Helical binder recognition of a Rhizobiaceae spike base protein

A protein surface made of strands and flanking loops poses a mixed chemical problem. A partner must cover nonpolar side chains while accommodating polar groups that would otherwise bond to water. The site on the Rhizobiaceae spike base protein of the RCAP_Rcc01079 family was of this kind, with valines, alanines, a leucine and a tyrosine lying among glycines, serines and charged residues.

The target sequence, possibly one domain of the protein, was: MSDTFSDSAKRASAVTASDVTVVDCQAVYVGGAGNLAVQHYDGGPTITYTAIAVGVVHRISAYRIMAATTATAIVALY

The starting minibinder of 69 residues was: SNEEERIRRKFAALGARFAAKLKAGGGSSEDILRVVRLFQQMNEALERGASDEEMWRILREIEEVLNRM

Predicted structure:
């Protein structure tokens, strides 16, 4: 069963992957195929979610969406 | 079926348009959130095998939001 966080989210913002920009979001929508590289907390390791499912919202808390990300059409949800 | 192929092709095209709008910095938070919700609705419709009529209705709504973004 898919997570319906998009129904409760109050704000959405387009994401440009960056090793410095803080997004600090509660969920991530991915529209274009690729890998999602996430730093879950400041100072933490980069965790790469390979071939992440597209067209859906993932309940992934992300402090940063790292520049190594190859997935596209990324939306942070708050 | 041929209609399902057309539906899936249109859905992919709208996905590409959404990606382009996001890259260009287009769309308010509200519009972006609505498109995300509609994509989820469309994926759910595809998964359960919803009618062509329902799926075209969702696709038209996505396109309407993208046009004003």
């Amino acid at each position: 069963m898919s997570d319906t966080f998009s129904d409760s989210a109050k704000r959405a913002s387009a994401v440009t992957a960056s090793d410095v920009t803080v997004v600090d979001c509660q969920a991530v929508y991915v529209g274009g195929a690729g890998n999602l590289a996430v730093q879950h907390y400041d100072g933490g390791p980069t965790i790469t979610y390979t071939a992440i499912a597209v067209g859906v919202v993932h309940r992934i808390s992300a402090y940063r969406i790292m520049a190594a990300t190859t997935a596209t059409a990324i939306v942070a949800l708050y | 079926s041929n209609e399902e192929e057309r539906i899936r092709r249109k859905f992919a095209a709208l996905g590409a348009r959404f990606a382009a709008k996001l890259k260009a910095g287009g769309g308010s938070s509200e519009d972006i959130l609505r498109v995300v919700r509609l994509f989820q609705q469309m994926n759910e419709a595809l998964e359960r095998g919803a009618s062509d009529e329902e799926m075209w209705r969702i696709l038209r709504e996505i396109e309407e939001v993208l046009n004003r973004m």

All structures and outcomes described here were computed, and none was confirmed by experiment. Each variant was made from, and compared with, the best design so far, called the reference.

At the start, the binder's first helix laid Phe18 against target Tyr29, and Leu22 against target Ala14, Ala73 and Val75. The second helix added nonpolar contacts through Ile32, Leu33, Val36 and Phe39, while its Ser29, Arg37, Gln40 and Asn43 formed hydrogen bonds to the target backbone.

The first variant changed Gln40 to Tyr and scored below the starting design. Glutamine had hydrogen-bonded to target Ser6 and the backbone of target Asp3. Tyrosine instead rested against target Asp3 and Thr4, a contact that apparently did not repay the lost bonds.

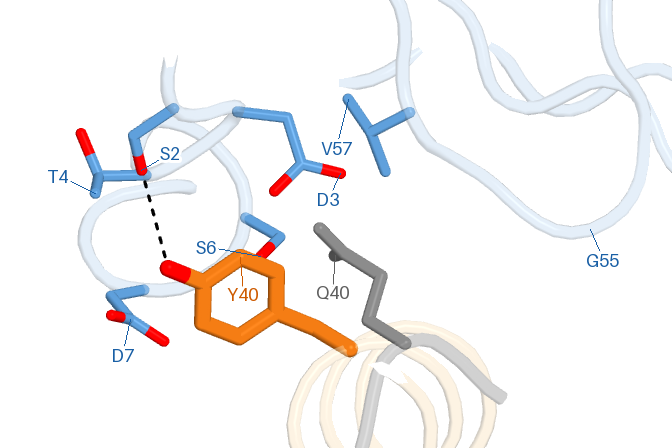
Binder Gln40 to Tyr near target Asp3, Thr4 and Ser6, with the old side chain gray, the new one orange and target residues blue. Only one of the repeated predictions is pictured each time, with dashes for its possible hydrogen bonds; the text follows the consensus of the predictions, so the two can differ.

Changing Phe18 to Trp together with Gln40 to Met gave a variant predicted to bind better. The ring at position 18 moved from target Tyr29 to Val75, and methionine traded the glutamine's hydrogen bonds for packing against target Ser6, Val56 and Val57. Binder Ile32 gained target Ser13, while binder Arg37 and Phe39 drew away from target Asp7 and Tyr29, respectively. A flexible nonpolar chain plausibly suited the valines, but neither mutation was tested alone. Both entered the reference.

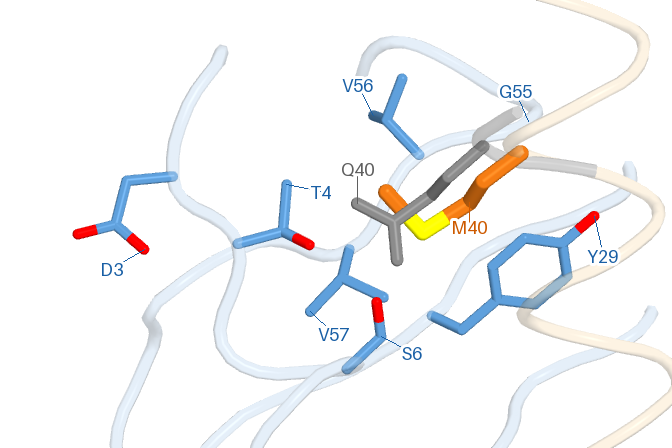
Binder Gln40 to Met beside target Ser6, Val56 and Val57.

Ser29 to Asp scored far below this reference. The serine had bonded to the backbone of target Ala12, and with aspartate the binder could not be placed reliably. A carboxylate cannot donate a hydrogen bond as a hydroxyl can, which may have mattered in this setting.

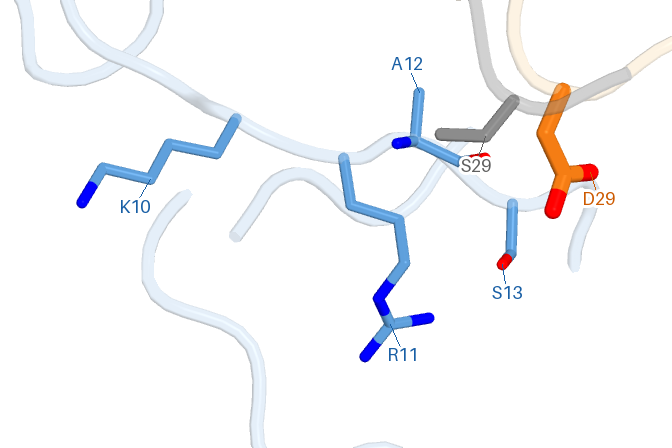
Binder Ser29 to Asp with target Lys10 through Ser13.

Arg37 to Lys scored about level with the reference and was not kept. Arginine had lain against target Ser6 and bonded to its backbone. Lysine preserved only the packing, suggesting that the bond was dispensable when a long, positively charged chain remained.

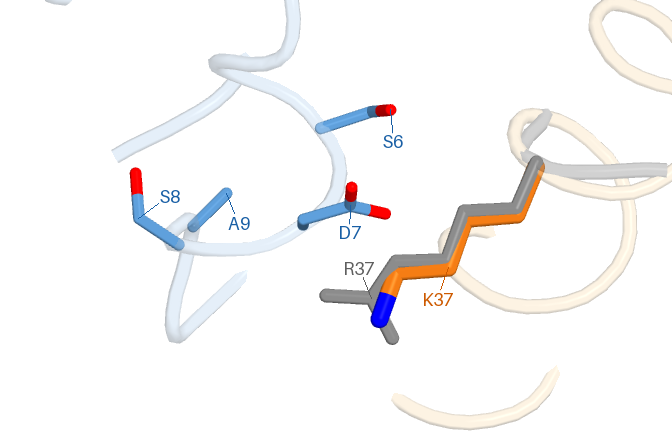
Binder Arg37 to Lys beside target Ser6 through Ala9.

Phe39 to Trp left the prediction essentially unchanged. Phenylalanine had only grazed target Tyr29, whereas the larger ring covered both it and target Gly55. Binder Trp18 also gained packing and a hydrogen bond with that tyrosine. The added contacts brought no evident advantage, and Phe39 stayed.

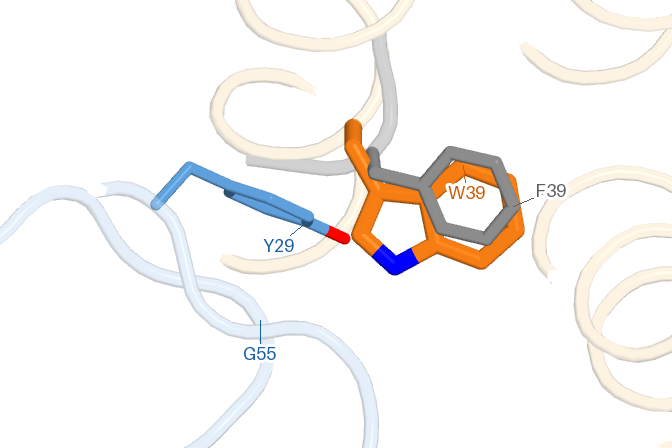
Binder Phe39 to Trp with target Tyr29 and Gly55.

With Gly25 changed to Leu, the design was predicted to bind far worse. This glycine, in the loop between the helices, had brushed target Ala14. Leucine found no lasting partner, and binder Ile32 lost target Ser13. Such small changes hardly explained the drop; the loop may have needed a backbone conformation that glycine adopts more easily.

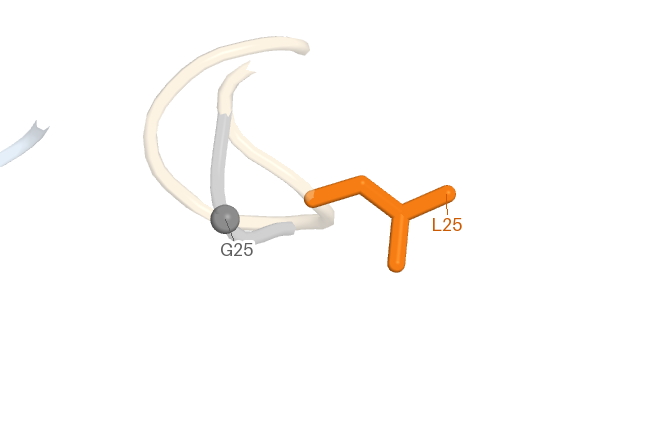
Binder Gly25 to Leu, with no target residue close enough to be drawn.

A variant combining Leu33 to Glu and Arg37 to Gln scored far below the reference. Leucine had packed against target Ala9 and Ala12. The binder now sat differently, with glutamate against target Lys10 and glutamine making no stable contact in place of those with target Ser6. Putting a charge on the alanine patch was a likely cost, although this variant could not separate the mutations.

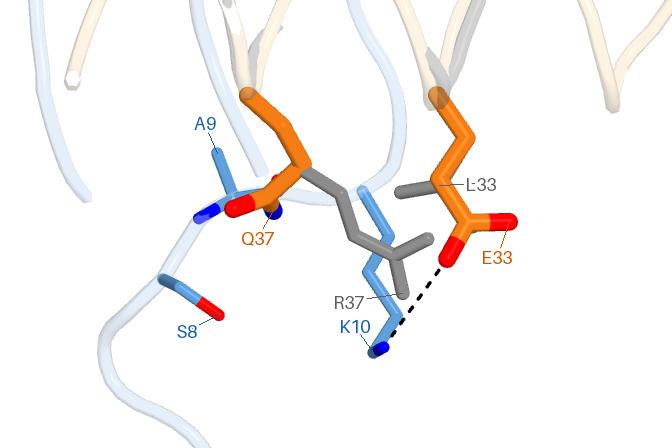
Binder Leu33 to Glu and Arg37 to Gln near target Ser8, Ala9 and Lys10, with the old binder laid onto the new pose.

Leu33 to Tyr, made alone, also fell far below the reference. No dependable arrangement of the complex emerged. The space beside target Ala9 and Ala12 that had held leucine was perhaps unsuited to a rigid ring with a polar tip.

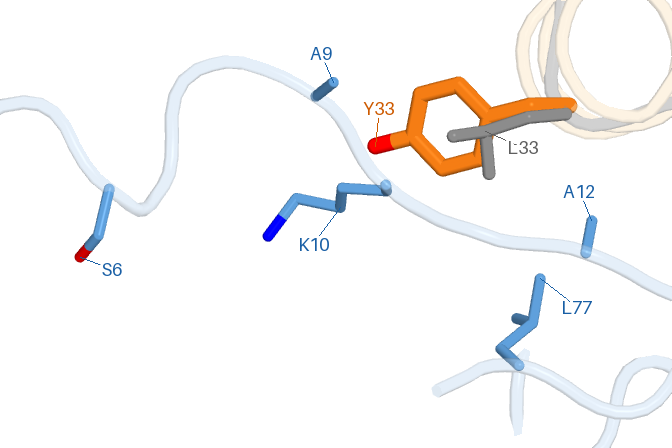
Binder Leu33 to Tyr with target Ala9, Lys10, Ala12 and Leu77.

Arg37 to Asn was predicted to bind worse. Asparagine still touched target Ser6 and hydrogen-bonded to it, though no longer through the target backbone. Since lysine had been tolerated without any such bond, lost length or charge seemed the likelier cause.

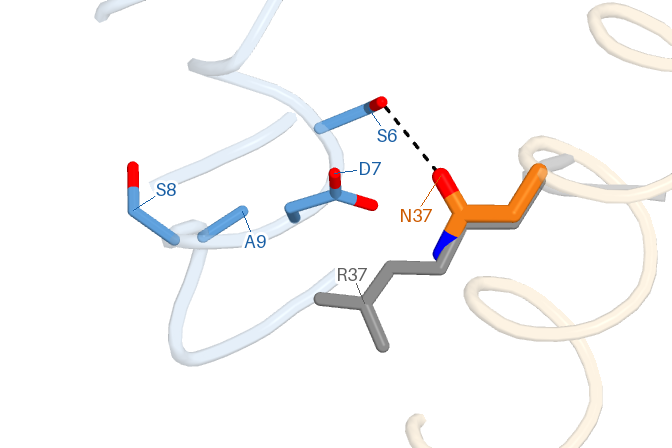
Binder Arg37 to Asn beside target Ser6 through Ala9.

Arg37 to Gln likewise scored below the reference. It retained the bond to the backbone of target Ser6 but lost the packing, again pointing to the value of a long cationic chain. The decline was smaller than when Leu33 to Glu had accompanied it, implying that the glutamate had done harm of its own.

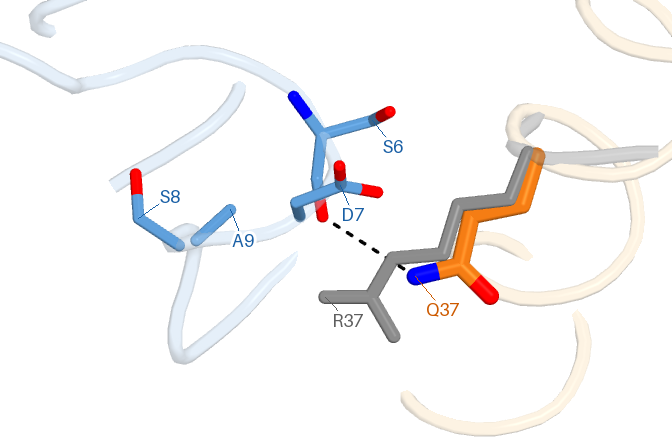
Binder Arg37 to Gln beside target Ser6 through Ala9.

Pairing Leu22 to Val with Ser29 to Ile put the design far below the reference and left its position on the target uncertain. Valine shortened a chain that had reached target Ala14, Ala73 and Val75, and isoleucine removed the hydroxyl that had bonded to target Ala12. Either loss could have been responsible.

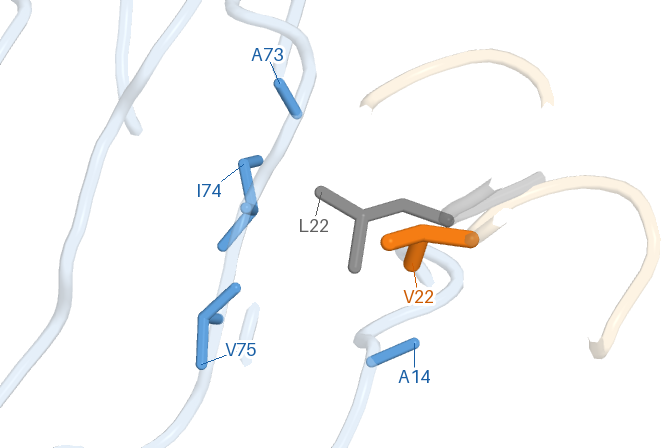
Binder Leu22 to Val near target Ala14, Ala73 and Val75, with the variant laid onto the earlier design's pose.

Trp18 to Phe, Ser29 to Asp and Phe39 to Gln were together predicted to bind far worse. The ring at position 18 returned from target Val75 to Tyr29, which the new glutamine also touched and hydrogen-bonded. Aspartate lay against target Ala12 without the serine's bond. Binder Leu22 lost target Ala14, and binder Ile32 lost target Ala12 and Ser13, suggesting that the hold on this strand had loosened without adequate compensation.

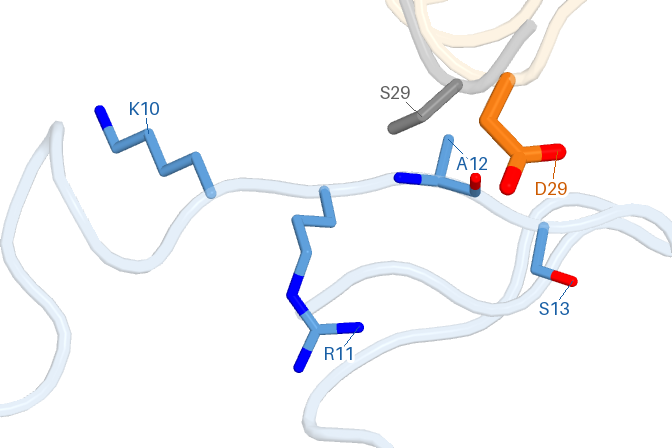
Binder Ser29 to Asp near target Arg11, Ala12 and Ser13.

The combination of Leu33 to Tyr, Phe39 to Tyr and Met40 to Lys scored far below the reference, with no trustworthy model of the complex. Lysine brought a charge where methionine had met target Val56 and Val57. However, tyrosine at position 33 had been very damaging alone, so little could be concluded about its companions.

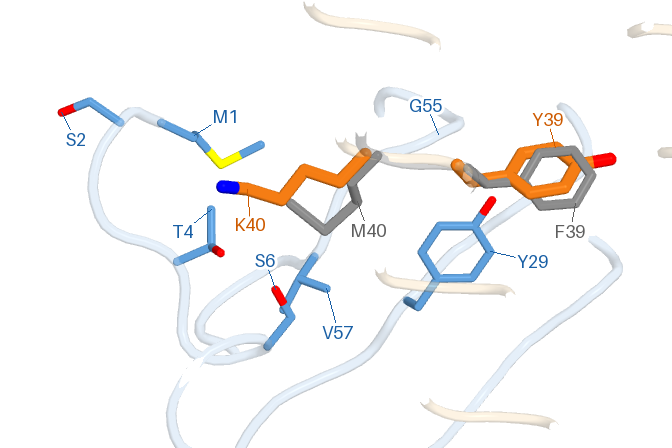
Binder Met40 to Lys and Phe39 to Tyr near target Ser6, Tyr29, Gly55 and Val57, with the variant laid onto the earlier design's pose.

Val36 to Leu with Arg37 to Tyr was predicted to bind much worse. Valine had sat against target Tyr29 and Val75; leucine kept the former but exchanged the latter for target Ser6 and Leu77. Tyrosine at position 37 made no persistent contact, binder Leu33 lost target Ala9, and binder Met40 lost target Val57, although binder Trp18 gained target Tyr29. Extra central bulk may have displaced its neighbors, but the loss of arginine could also have contributed.

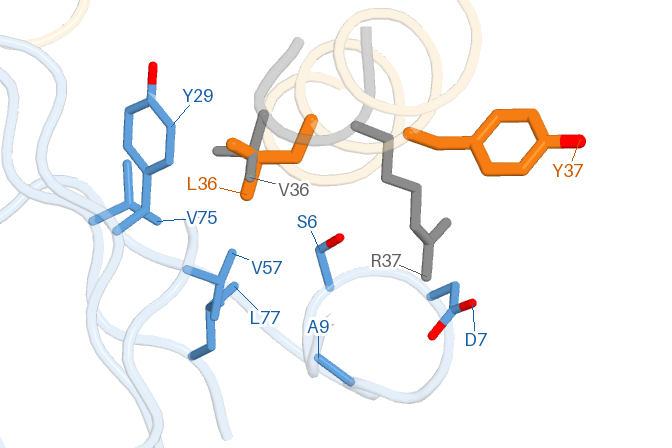
Binder Val36 to Leu and Arg37 to Tyr with target Ser6, Tyr29, Val75 and Leu77.

Phe11 to Arg scored above the reference and was carried forward. Neither side chain at this first-helix position touched the target consistently, so the contacts did not explain the gain. Arginine may simply have suited a water-exposed position better than an aromatic ring.

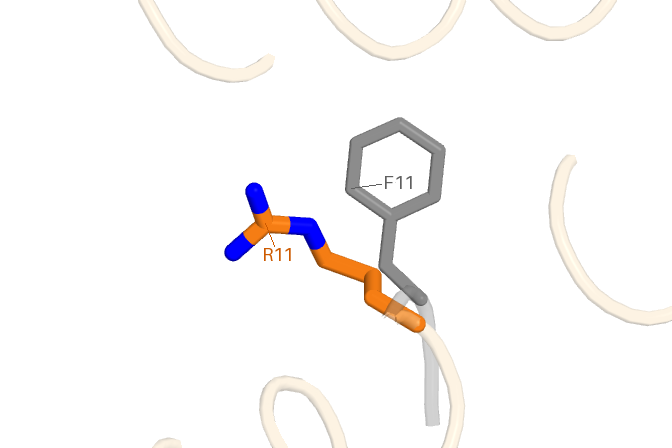
Binder Phe11 to Arg, with no target residue near enough to be drawn.

A variant carrying Ala19 to Trp, Leu33 to Tyr and Phe39 to Trp scored far below the new reference. Where alanine had scarcely reached target Ala73, binder Trp19 packed against target Ala14, Ala73, Ile74 and Val75 and bonded to the backbone of target Val15 and Ile74. Binder Trp39 settled on target Tyr29 and Val57. Yet the binder shifted: position 33 exchanged target Ala12 for Lys10, Ile32 lost target Ser13, and Arg37 lost its bond to target Ser6. Extensive new contact did not rescue a design bearing Tyr33.

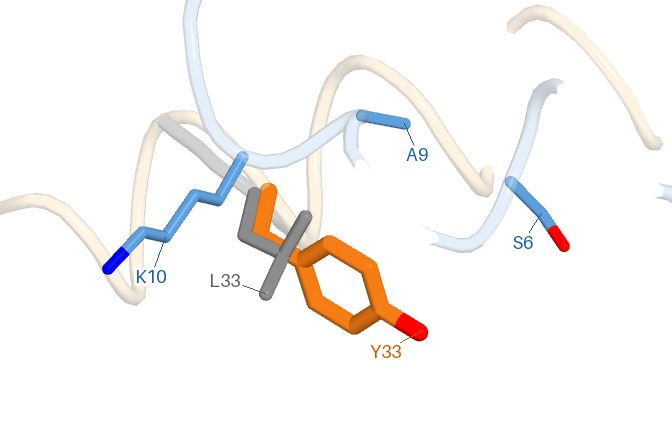
Binder Leu33 to Tyr near target Ser6, Ala9 and Lys10, with the old binder laid onto the new pose.

Ser29 to Asp, now made in the binder containing Arg11, was again predicted to bind far worse. Aspartate leaned against target Arg11 and Ala12, but nearness to a positive residue apparently did not make up for the serine's backbone bond.

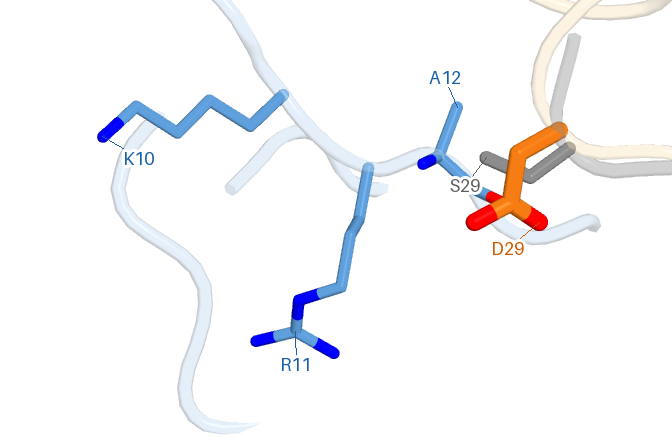
Binder Ser29 to Asp with target Lys10, Arg11 and Ala12.

Gly15 to Val, Trp18 to Phe and Ser29 to Asp together scored far above the reference and were all retained. Glycine in the first helix had made no stable contact, whereas valine covered target Gly31 and Gly55, whose lack of side chains allows close approach. Position 18 returned from target Val75 to Tyr29, and aspartate touched target Ala12 without the serine's bond. The binder shifted, so that its Arg11 bonded to the backbone of target Gly55 and its Leu33 gained target Lys10 and Arg11. Its Leu22 released target Ala14, and its Ile32 released target Ala12 and Ser13. Because aspartate alone had been harmful, the other mutations evidently outweighed or removed its cost. Valine was a plausible source of the gain but was never isolated.

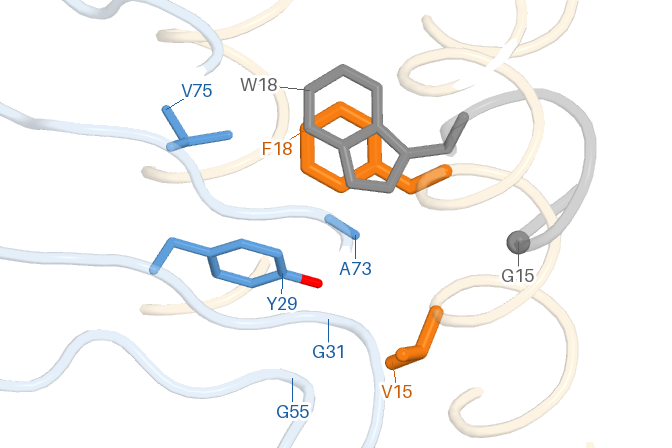
Binder Trp18 to Phe and Gly15 to Val with target Tyr29, Gly31, Gly55 and Val75.

This variant was the best overall and was predicted to bind far better than the start, with a confidently modelled interface. Its net mutations were Phe11 to Arg, Gly15 to Val, Ser29 to Asp and Gln40 to Met.

Its sequence was: SNEEERIRRKRAALVARFAAKLKAGGGSDEDILRVVRLFMQMNEALERGASDEEMWRILREIEEVLNRM

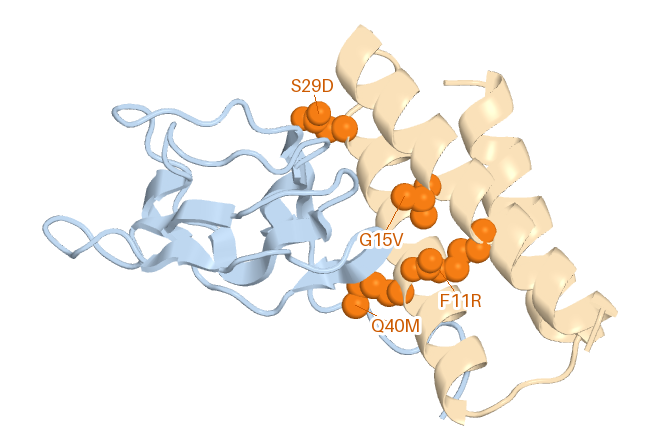
The whole final complex, with the target pale blue, the binder pale orange and side chains that differ from the start as orange spheres.

The predictions favored a closely fitted nonpolar face. In the best design, binder Phe18, Val36 and Phe39 gathered around target Tyr29, while binder Leu22, Ile32 and Val36 covered target Val75. A small branched chain at binder position 15 met the target glycines, leucine at 33 lay along target Lys10 to Ala12, and a flexible methionine at 40 reached target Val57. Polar side chains addressed the backbone, binder Arg11 and Asn43 at target Gly55 and binder Arg37 at target Ala9, with a long cationic chain preferred at position 37.

The predictions disfavored tyrosine or glutamate at binder position 33, neutral amides at 37, tyrosine at 40 and leucine in place of the loop glycine at 25. Serine was preferred at binder position 29, except when aspartate arrived together with Val15 and Phe18. Enlarging side chains that already met the target gave no dependable benefit, even where it added contacts.